# A nanobody against a bacterial response regulator

A proline set within a helix marks the site studied here, a patch of helices and loops on a response regulator from Pseudomonadota. The binder is a nanobody of 118 residues. Nothing is measured in the laboratory: all structures are computed, and each mutation's effect is judged from a prediction of the interface.

The target sequence, possibly one domain of a larger protein, is: MSLNRIIGGTESILVVEDDRLVREHLVARLEEMGYRVTAAETGPQALNALKQTPDIDLLLTDMVLPGGMKGRVLADTARGVLRDLKVLFTSGYSENAIVHPGRLDPGVELLGKPYRRDQLAAKVRKVLDKV

The starting nanobody is: QVQLQESGGGLVQAGGSLRLSCAASGSISSFLFSGWYRQAPGKEREFVAAIWSDGLTYYADSVKGRFTISRDNAKNTVYLQMNSLKPEDTAVYYCAVIPLRNPAGMYWGQGTQVTVSS

In silico complex, binder last:
Amino acid sequence: MSLNRIIGGTESILVVEDDRLVREHLVARLEEMGYRVTAAETGPQALNALKQTPDIDLLLTDMVLPGGMKGRVLADTARGVLRDLKVLFTSGYSENAIVHPGRLDPGVELLGKPYRRDQLAAKVRKVLDKV
Amino acid sequence: QVQLQESGGGLVQAGGSLRLSCAASGSISSFLFSGWYRQAPGKEREFVAAIWSDGLTYYADSVKGRFTISRDNAKNTVYLQMNSLKPEDTAVYYCAVIPLRNPAGMYWGQGTQVTVSS
Repeated sequence: MSLNRIIGGTESILVVEDDRLVREHLVARLEEMGYRVTAAETGPQALNALKQTPDIDLLLTDMVLPGGMKGRVLADTARGVLRDLKVLFTSGYSENAIVHPGRLDPGVELLGKPYRRDQLAAKVRKVLDKV
Repeated sequence: QVQLQESGGGLVQAGGSLRLSCAASGSISSFLFSGWYRQAPGKEREFVAAIWSDGLTYYADSVKGRFTISRDNAKNTVYLQMNSLKPEDTAVYYCAVIPLRNPAGMYWGQGTQVTVSS
């Protein structure tokens, strides 16, 4: 019998992604890994979800969001409310050129698009396991 | 649409106090979220303080104990009382709100300069 080792967890993740197809696939993969997932399309919707969902451990957000609140502002605001909140940004090619990984705060990570399922699983675990 | 007008900024010596106001007008409803942000030259805009529709308040660690956010719902105005100011508090301060009924977007003021001299 092979080892039944699944990279995942039971933590609560808030996913913020404006593209329906990307959001639905991301939610499905995280749920397959065992996480409890809440989804939002914009920064303000995500903040509303944080108010209503008391145990969010990870904010997984696109860097670019519609609605006047970009991913960095959302993350900064959310961590002001939940000091220990972990953050994983997703970003496209042009967004990657702007963001320098060595300038990210502790508890913050970046996952470039496109990514594979194993890259998502590993990065989510990495950011959640940081102290 | 919601329009926000900040006031109360200016030049103050270290250890001093300022009170910022943010008056909301336009197509006004109750707010889910009202907050203050600041941006120092060469830095990213950062969270300072927030007050939610239920009255709960939150503060960045750098201002906790020195700044107080409050709201006057009758005037649709949010305040930031800033005490024990430090040169590090020098920035443009922005007010922002999220409407309660349609929280799909955030509205921003144009900002007010706060300068704290040593």

Numbering is sequential along each chain, without an antibody numbering scheme. Every mutation is made in the nanobody, on the running best.

In the starting model, CDR3 lies against the target's Thr42, Pro44 and Gly67 to Met69. CDR1 meets target Asn48 and Thr77, while CDR2 covers Leu47, Lys51 and Val81. The framework also takes part: its Tyr37, Phe47 and Trp108 contact the target between Gly68 and Gly80, and its Asp61 forms a salt bridge with target Arg83.

## 1. Ala104→Gly

Ala104→Gly, in CDR3, is predicted to be neutral. The alanine makes a backbone hydrogen bond to target Thr42, whereas glycine only grazes Thr42, Pro44 and Gly67. Neither that bond nor the methyl group appears essential, and the starting design remains the running best.

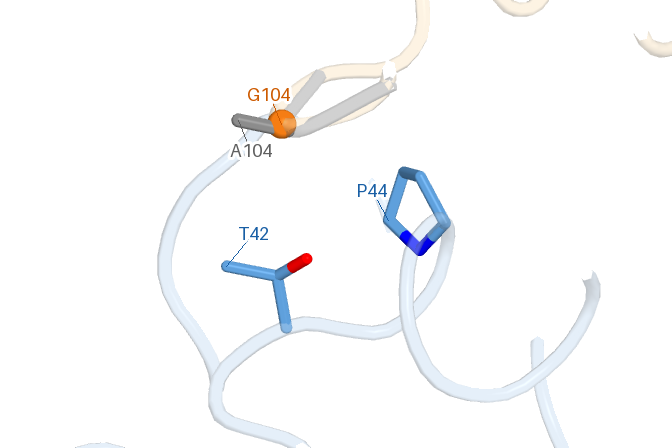
Ala104→Gly beside target Thr42 and Pro44, with the old side chain in gray, the new in orange and target residues in blue. In every panel, a dashed line is a polar contact in that particular model; a bond that most other predictions lack is treated as absent in the text.

## 2. Tyr58→Phe and Met106→Leu

Together, Tyr58→Phe in CDR2 and Met106→Leu in CDR3 are expected to reduce affinity. Phe58 keeps the tyrosine's contact with target Val81 and adds Gly80. Leu106 rests against target Gly68 and Met69 but lacks methionine's backbone-to-backbone hydrogen bond with Gly67. Either mutation could be responsible, and neither is kept.

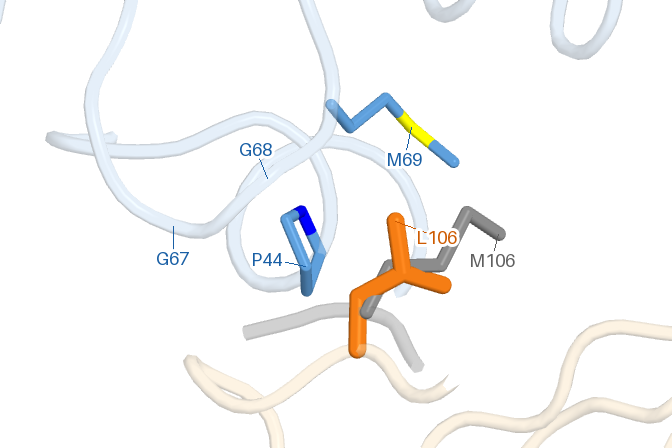
Met106→Leu with target Pro44, Gly67, Gly68 and Met69.

## 3. Gly105→Asp

The design carrying Gly105→Asp in CDR3 scores below the running best. Glycine only skims target Pro44 and Gly67; aspartate presses against Gly67 and hydrogen-bonds to the Gly68 backbone. Framework Glu44 also gains a salt bridge with target Arg72. The added contacts do not explain the decline, but the loop may depend on glycine's small size or backbone freedom.

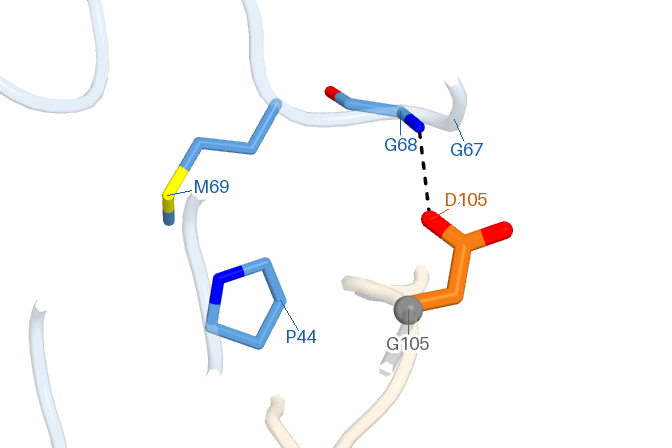
Gly105→Asp with target Pro44, Gly67, Gly68 and Met69.

## 4. Leu32→Glu and Trp52→Tyr

Combining Leu32→Glu in CDR1 with Trp52→Tyr in CDR2 is predicted to weaken binding greatly. Leu32 originally lies against target Asn48, and Trp52 spans Leu47, Lys51 and Val81; the mutant cannot be placed reliably. A charge replacing leucine or a smaller, hydroxyl-bearing ring could each disturb this packing. Both mutations are dropped.

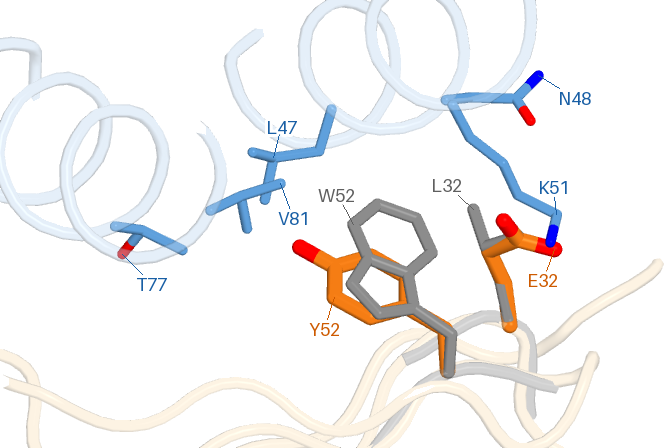
Trp52→Tyr and Leu32→Glu, laid onto the earlier design's pose, with target Leu47, Asn48, Lys51, Thr77 and Val81.

## 5. Met106→Tyr

Met106→Tyr is expected to hurt severely. Methionine lies against target Met69 and bonds through its backbone to Gly67, but with tyrosine no dependable complex emerges. A rigid ring ending in a polar hydroxyl may be hard to accommodate here, although an uncertain structure cannot confirm this.

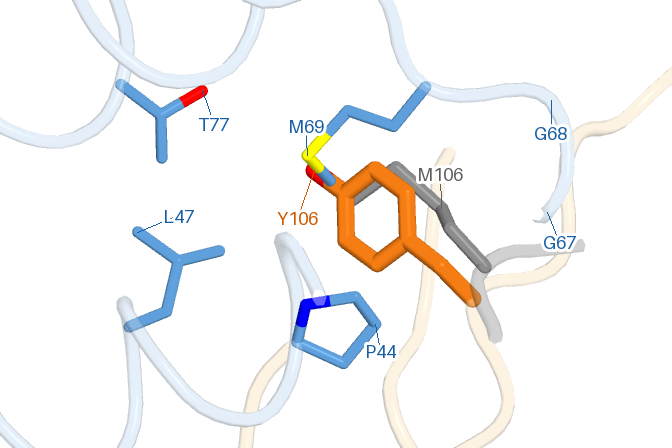
Met106→Tyr with target Pro44, Leu47, Gly67, Gly68, Met69 and Thr77.

## 6. Ile98→Val

Shortening a CDR3 side chain with Ile98→Val is predicted to be deleterious. Both residues contact target Pro44, and the nanobody's Phe33 now reaches target Leu47 as well. Valine is one carbon smaller, so it probably covers the nonpolar proline ring less fully. Isoleucine stays.

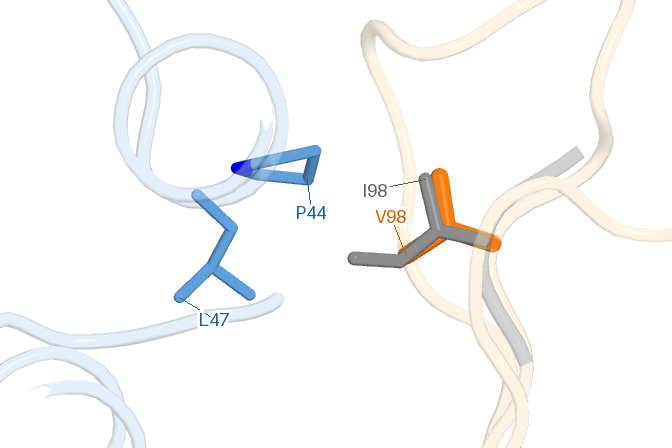
Ile98→Val with target Pro44 and Leu47.

## 7. Asp54→Ala and Pro103→Thr

With Asp54→Ala in CDR2 and Pro103→Thr in CDR3, the design scores far below the running best. Asp54 normally forms a salt bridge with target Lys51, while Pro103 just brushes Pro44 and Gln45. The mutant's placement is uncertain. Losing the charge pair is a plausible cause, but replacing proline may also alter the loop.

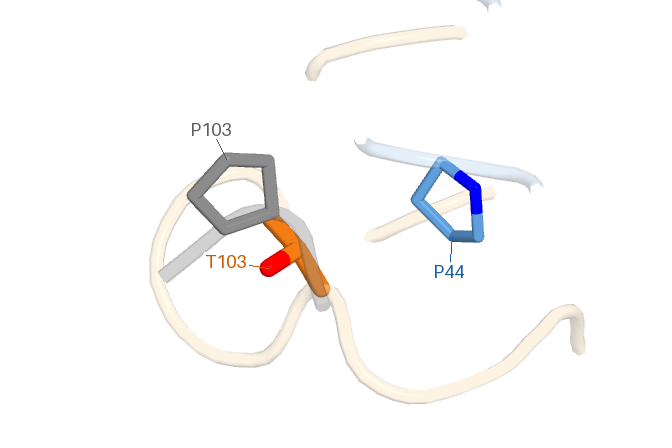
Pro103→Thr beside target Pro44.

## 8. Tyr58→Thr

Tyr58→Thr is expected to reduce affinity sharply. Tyrosine rests on target Val81, whereas threonine hardly reaches Gly80 or Val81. The salt bridge from framework Glu44 to target Arg72 reappears without rescuing the design. Threonine's polar, branched side chain may be a poor match for this nonpolar spot.

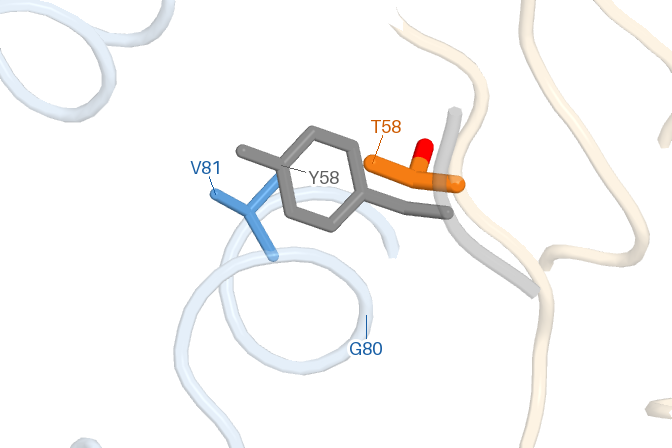
Tyr58→Thr with target Gly80 and Val81.

## 9. Asp54→Ser and Gly105→Ser

The pair Asp54→Ser and Gly105→Ser is predicted to be strongly deleterious, and yields no trustworthy binding geometry. Serine cannot replace aspartate's charge opposite target Lys51, and at position 105 it adds a side chain close to target Pro44 and Gly67. The two effects cannot be separated, so the starting design stands.

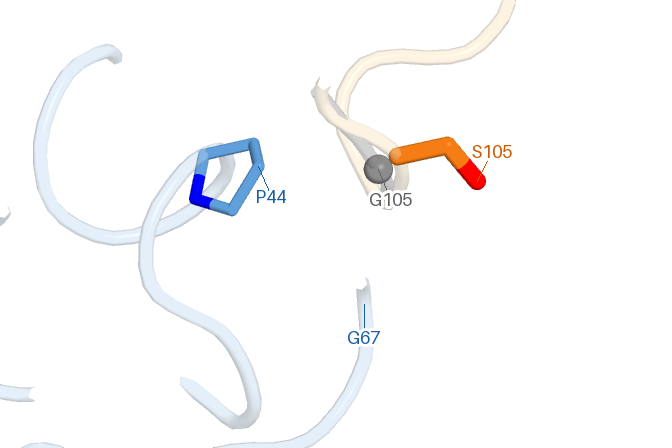
Gly105→Ser with target Pro44 and Gly67.

## 10. Ala104→Thr

Ala104→Thr is predicted to weaken binding substantially. Alanine's backbone hydrogen-bonds to target Thr42, while the threonine design finds no convincing position on the target. Since glycine loses that bond harmlessly, the likelier problem is threonine itself, whose branching next to the backbone may restrict the loop's shape.

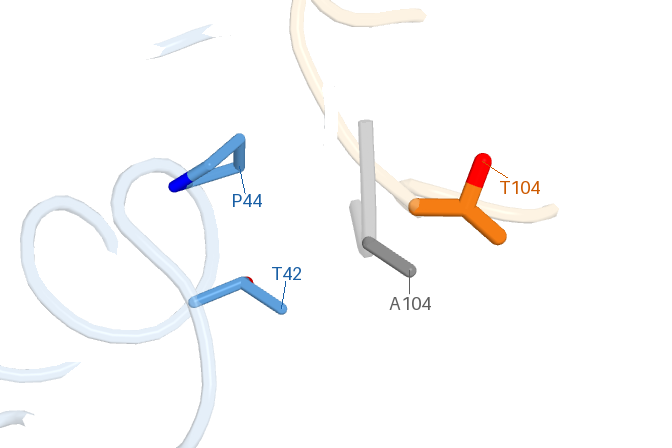
Ala104→Thr, laid onto the earlier design's pose, with target Thr42 and Pro44.

## 11. Tyr58→Ala

Tyr58→Ala is expected to leave affinity about the same, and is not adopted. Alanine still touches target Val81. Elsewhere, the nanobody's Phe33, Leu56 and Glu44 gain contacts with target Leu47, Lys51 and Arg72, respectively, while Leu32 leaves Asn48. This rearrangement may compensate for the missing ring, and it suggests that small size alone does not explain the threonine result.

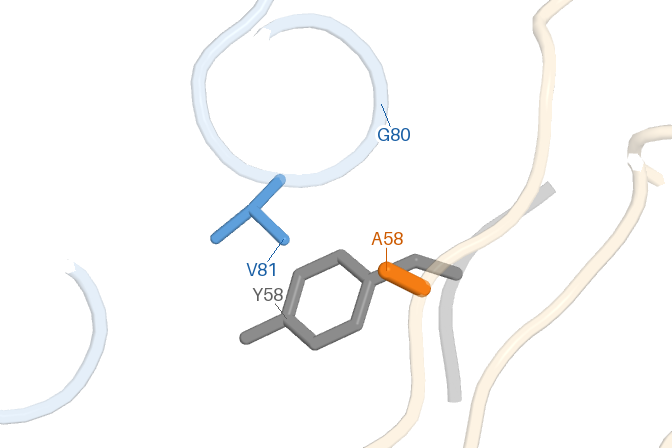
Tyr58→Ala with target Gly80 and Val81.

## 12. Pro103→Leu

Pro103→Leu is expected to enhance affinity. Where proline makes only glancing contact with target Pro44 and Gln45, leucine settles against both, extends to Asn48 and forms a backbone hydrogen bond to Thr42. The longer nonpolar side chain probably covers helix surface that proline leaves open. This design becomes the running best, and Leu103 is carried forward.

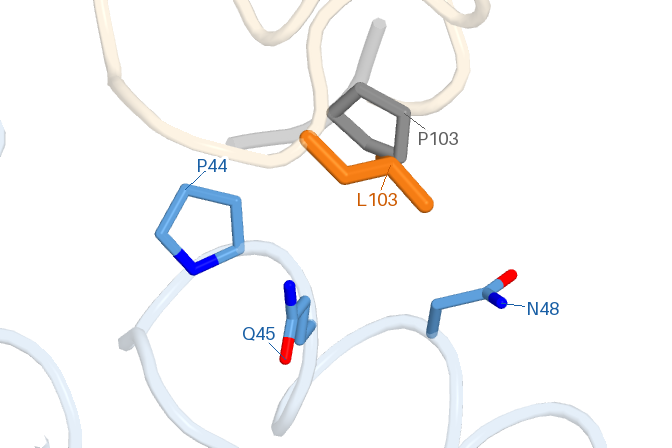
Pro103→Leu with target Pro44, Gln45 and Asn48.

## 13. Met106→Phe

On the Leu103 background, Met106→Phe is predicted to be neutral. Phenylalanine gives up the backbone bond to target Gly67 and lies against Gly68 and Met69, while the nanobody's Tyr58 gains a hydrogen bond to target Lys51. A ring can therefore fit, which points to tyrosine's hydroxyl as the difficulty in design 5, although the backgrounds differ. Methionine remains in the running best.

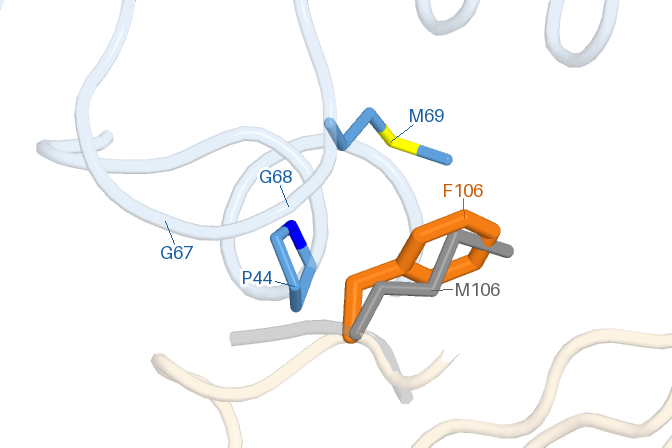
Met106→Phe with target Pro44, Gly67, Gly68 and Met69.

## 14. Gly105→Thr

Gly105→Thr scores far below the running best. Glycine's light contact with target Pro44 and Gly67 gives way to a complex that cannot be modelled reliably. As a single mutation, it strengthens the inference that this part of CDR3 tolerates side chains poorly.

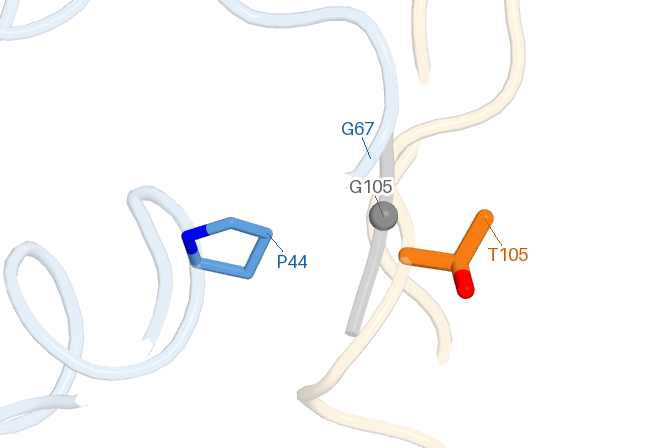
Gly105→Thr with target Pro44 and Gly67.

## 15. Leu32→Phe and Gly105→Leu

Leu32→Phe and Gly105→Leu are jointly expected to hurt. Phe32 preserves the contact with target Asn48, and Leu105 meets Gly67 more fully than glycine does. The nanobody's Leu103 gains a backbone-to-backbone hydrogen bond with target Gln45, and its Glu44 again pairs with Arg72. The decline fits the other replacements of Gly105, though Phe32 may contribute, and both mutations are discarded.

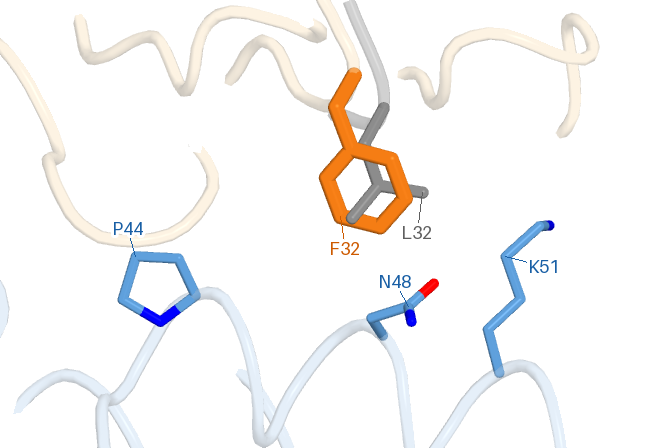
Leu32→Phe with target Pro44, Asn48 and Lys51.

## 16. Ala104→Lys

Ala104→Lys is predicted to make little difference, so alanine is retained. In the running best, Ala104 only skirts target Thr42, Pro44, Pro66 and Gly67, and lysine is similarly peripheral. Its flexible chain can presumably point into solvent. Tolerance of both glycine and lysine suggests that threonine's difficulty lies in its shape.

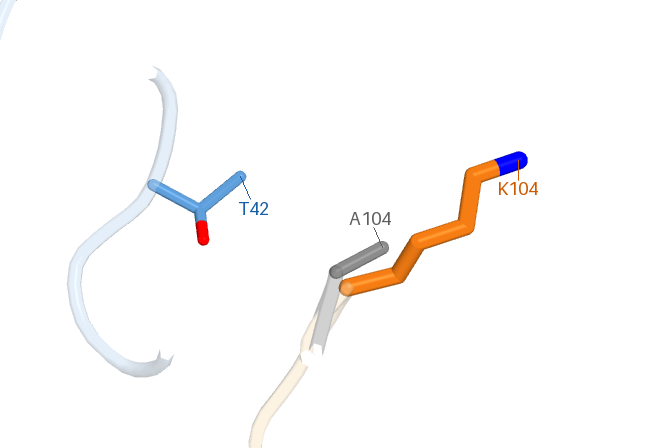
Ala104→Lys beside target Thr42.

## 17. Gly105→Gln

A large loss of affinity is expected from Gly105→Gln. Glycine sits lightly against target Pro44 and Gly67, but the glutamine design has no well-defined docking position. Glutamine is flexible and unbranched near the backbone, so branching alone cannot account for this position's sensitivity. Having any side chain here may be the problem.

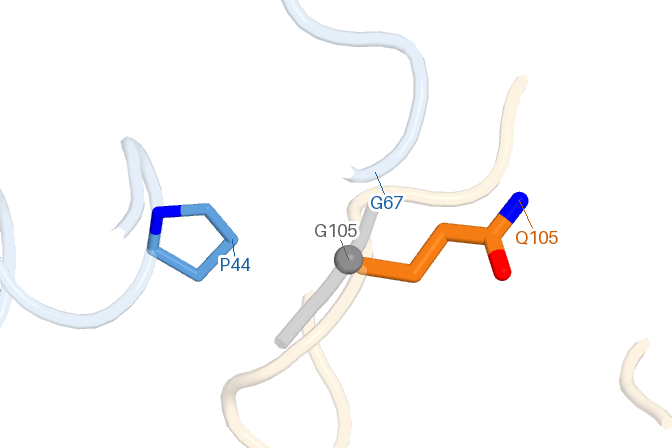
Gly105→Gln with target Pro44 and Gly67.

## 18. Trp52→Phe and Met106→Phe

Together, Trp52→Phe and Met106→Phe are predicted to strengthen binding, and both enter the running best. Phe52 keeps tryptophan's contacts with target Lys51 and Val81 but releases Leu47, which the nanobody's Phe33 now touches. Phe106 again lies against target Gly68 and Met69 without the Gly67 bond. The nanobody's Tyr58 hydrogen-bonds to target Lys51, and its Leu103 loses the bond to Thr42.

Met106→Phe alone is neutral in design 13, where the Tyr58 bond also forms. The gain therefore seems to require Phe52, either by itself or in cooperation with Phe106. Its smaller, wholly nonpolar ring may let neighbouring side chains fit the helices better.

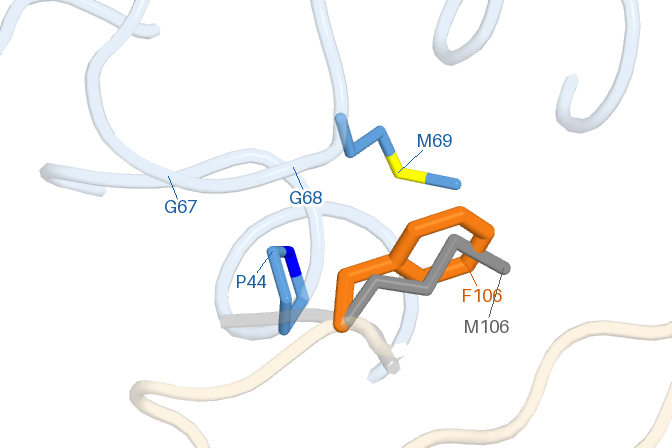
Met106→Phe in the double mutant, with target Pro44, Gly67, Gly68 and Met69.

## The resulting nanobody

Design 18 is the best overall, carrying Trp52→Phe, Pro103→Leu and Met106→Phe. It scores far above the starting design and has a confidently predicted interface, although whether it really binds is unknown.

Its sequence is: QVQLQESGGGLVQAGGSLRLSCAASGSISSFLFSGWYRQAPGKEREFVAAIFSDGLTYYADSVKGRFTISRDNAKNTVYLQMNSLKPEDTAVYYCAVIPLRNLAGFYWGQGTQVTVSS

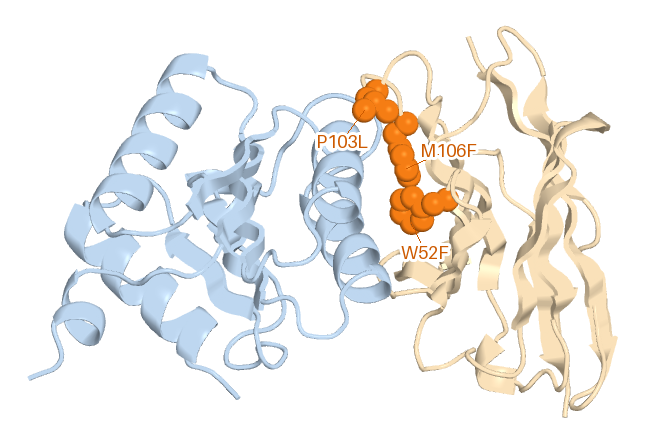
The whole final complex, with the target in pale blue, the nanobody in pale orange and the side chains that differ from the start as orange spheres.

## What this target wants from a binder

The predictions favor nonpolar coverage of the helix bearing target Pro44. Isoleucine at nanobody position 98 suits the proline better than valine, and leucine at 103 reaches along the helix to Asn48, which Leu32 also contacts. Phenylalanine at 52 is favored against target Lys51 and Val81, at least alongside Phe106. Position 106 accepts methionine or phenylalanine against target Met69.

The best model also retains Asp54 and Tyr58 as polar partners for target Lys51, although Asp54 is never changed alone and alanine is tolerated at 58. Nanobody Phe33, Tyr37, Phe47 and Trp108 supply an aromatic surface across target Leu47, Gly68, Val73, Asp76, Thr77 and Gly80. Framework Asp61 pairs with target Arg83, with the like-charged framework Lys64 nearby. None of these aromatic or framework positions is tested by mutation.

The predictions favor keeping glycine at 105, since every design that replaces it fares worse, and avoiding threonine at 58 and 104 and tyrosine at 106. They also disfavor Glu32 combined with Tyr52. Extra polar contacts are an unreliable guide: the salt bridge to target Arg72 appears only in designs with no predicted improvement.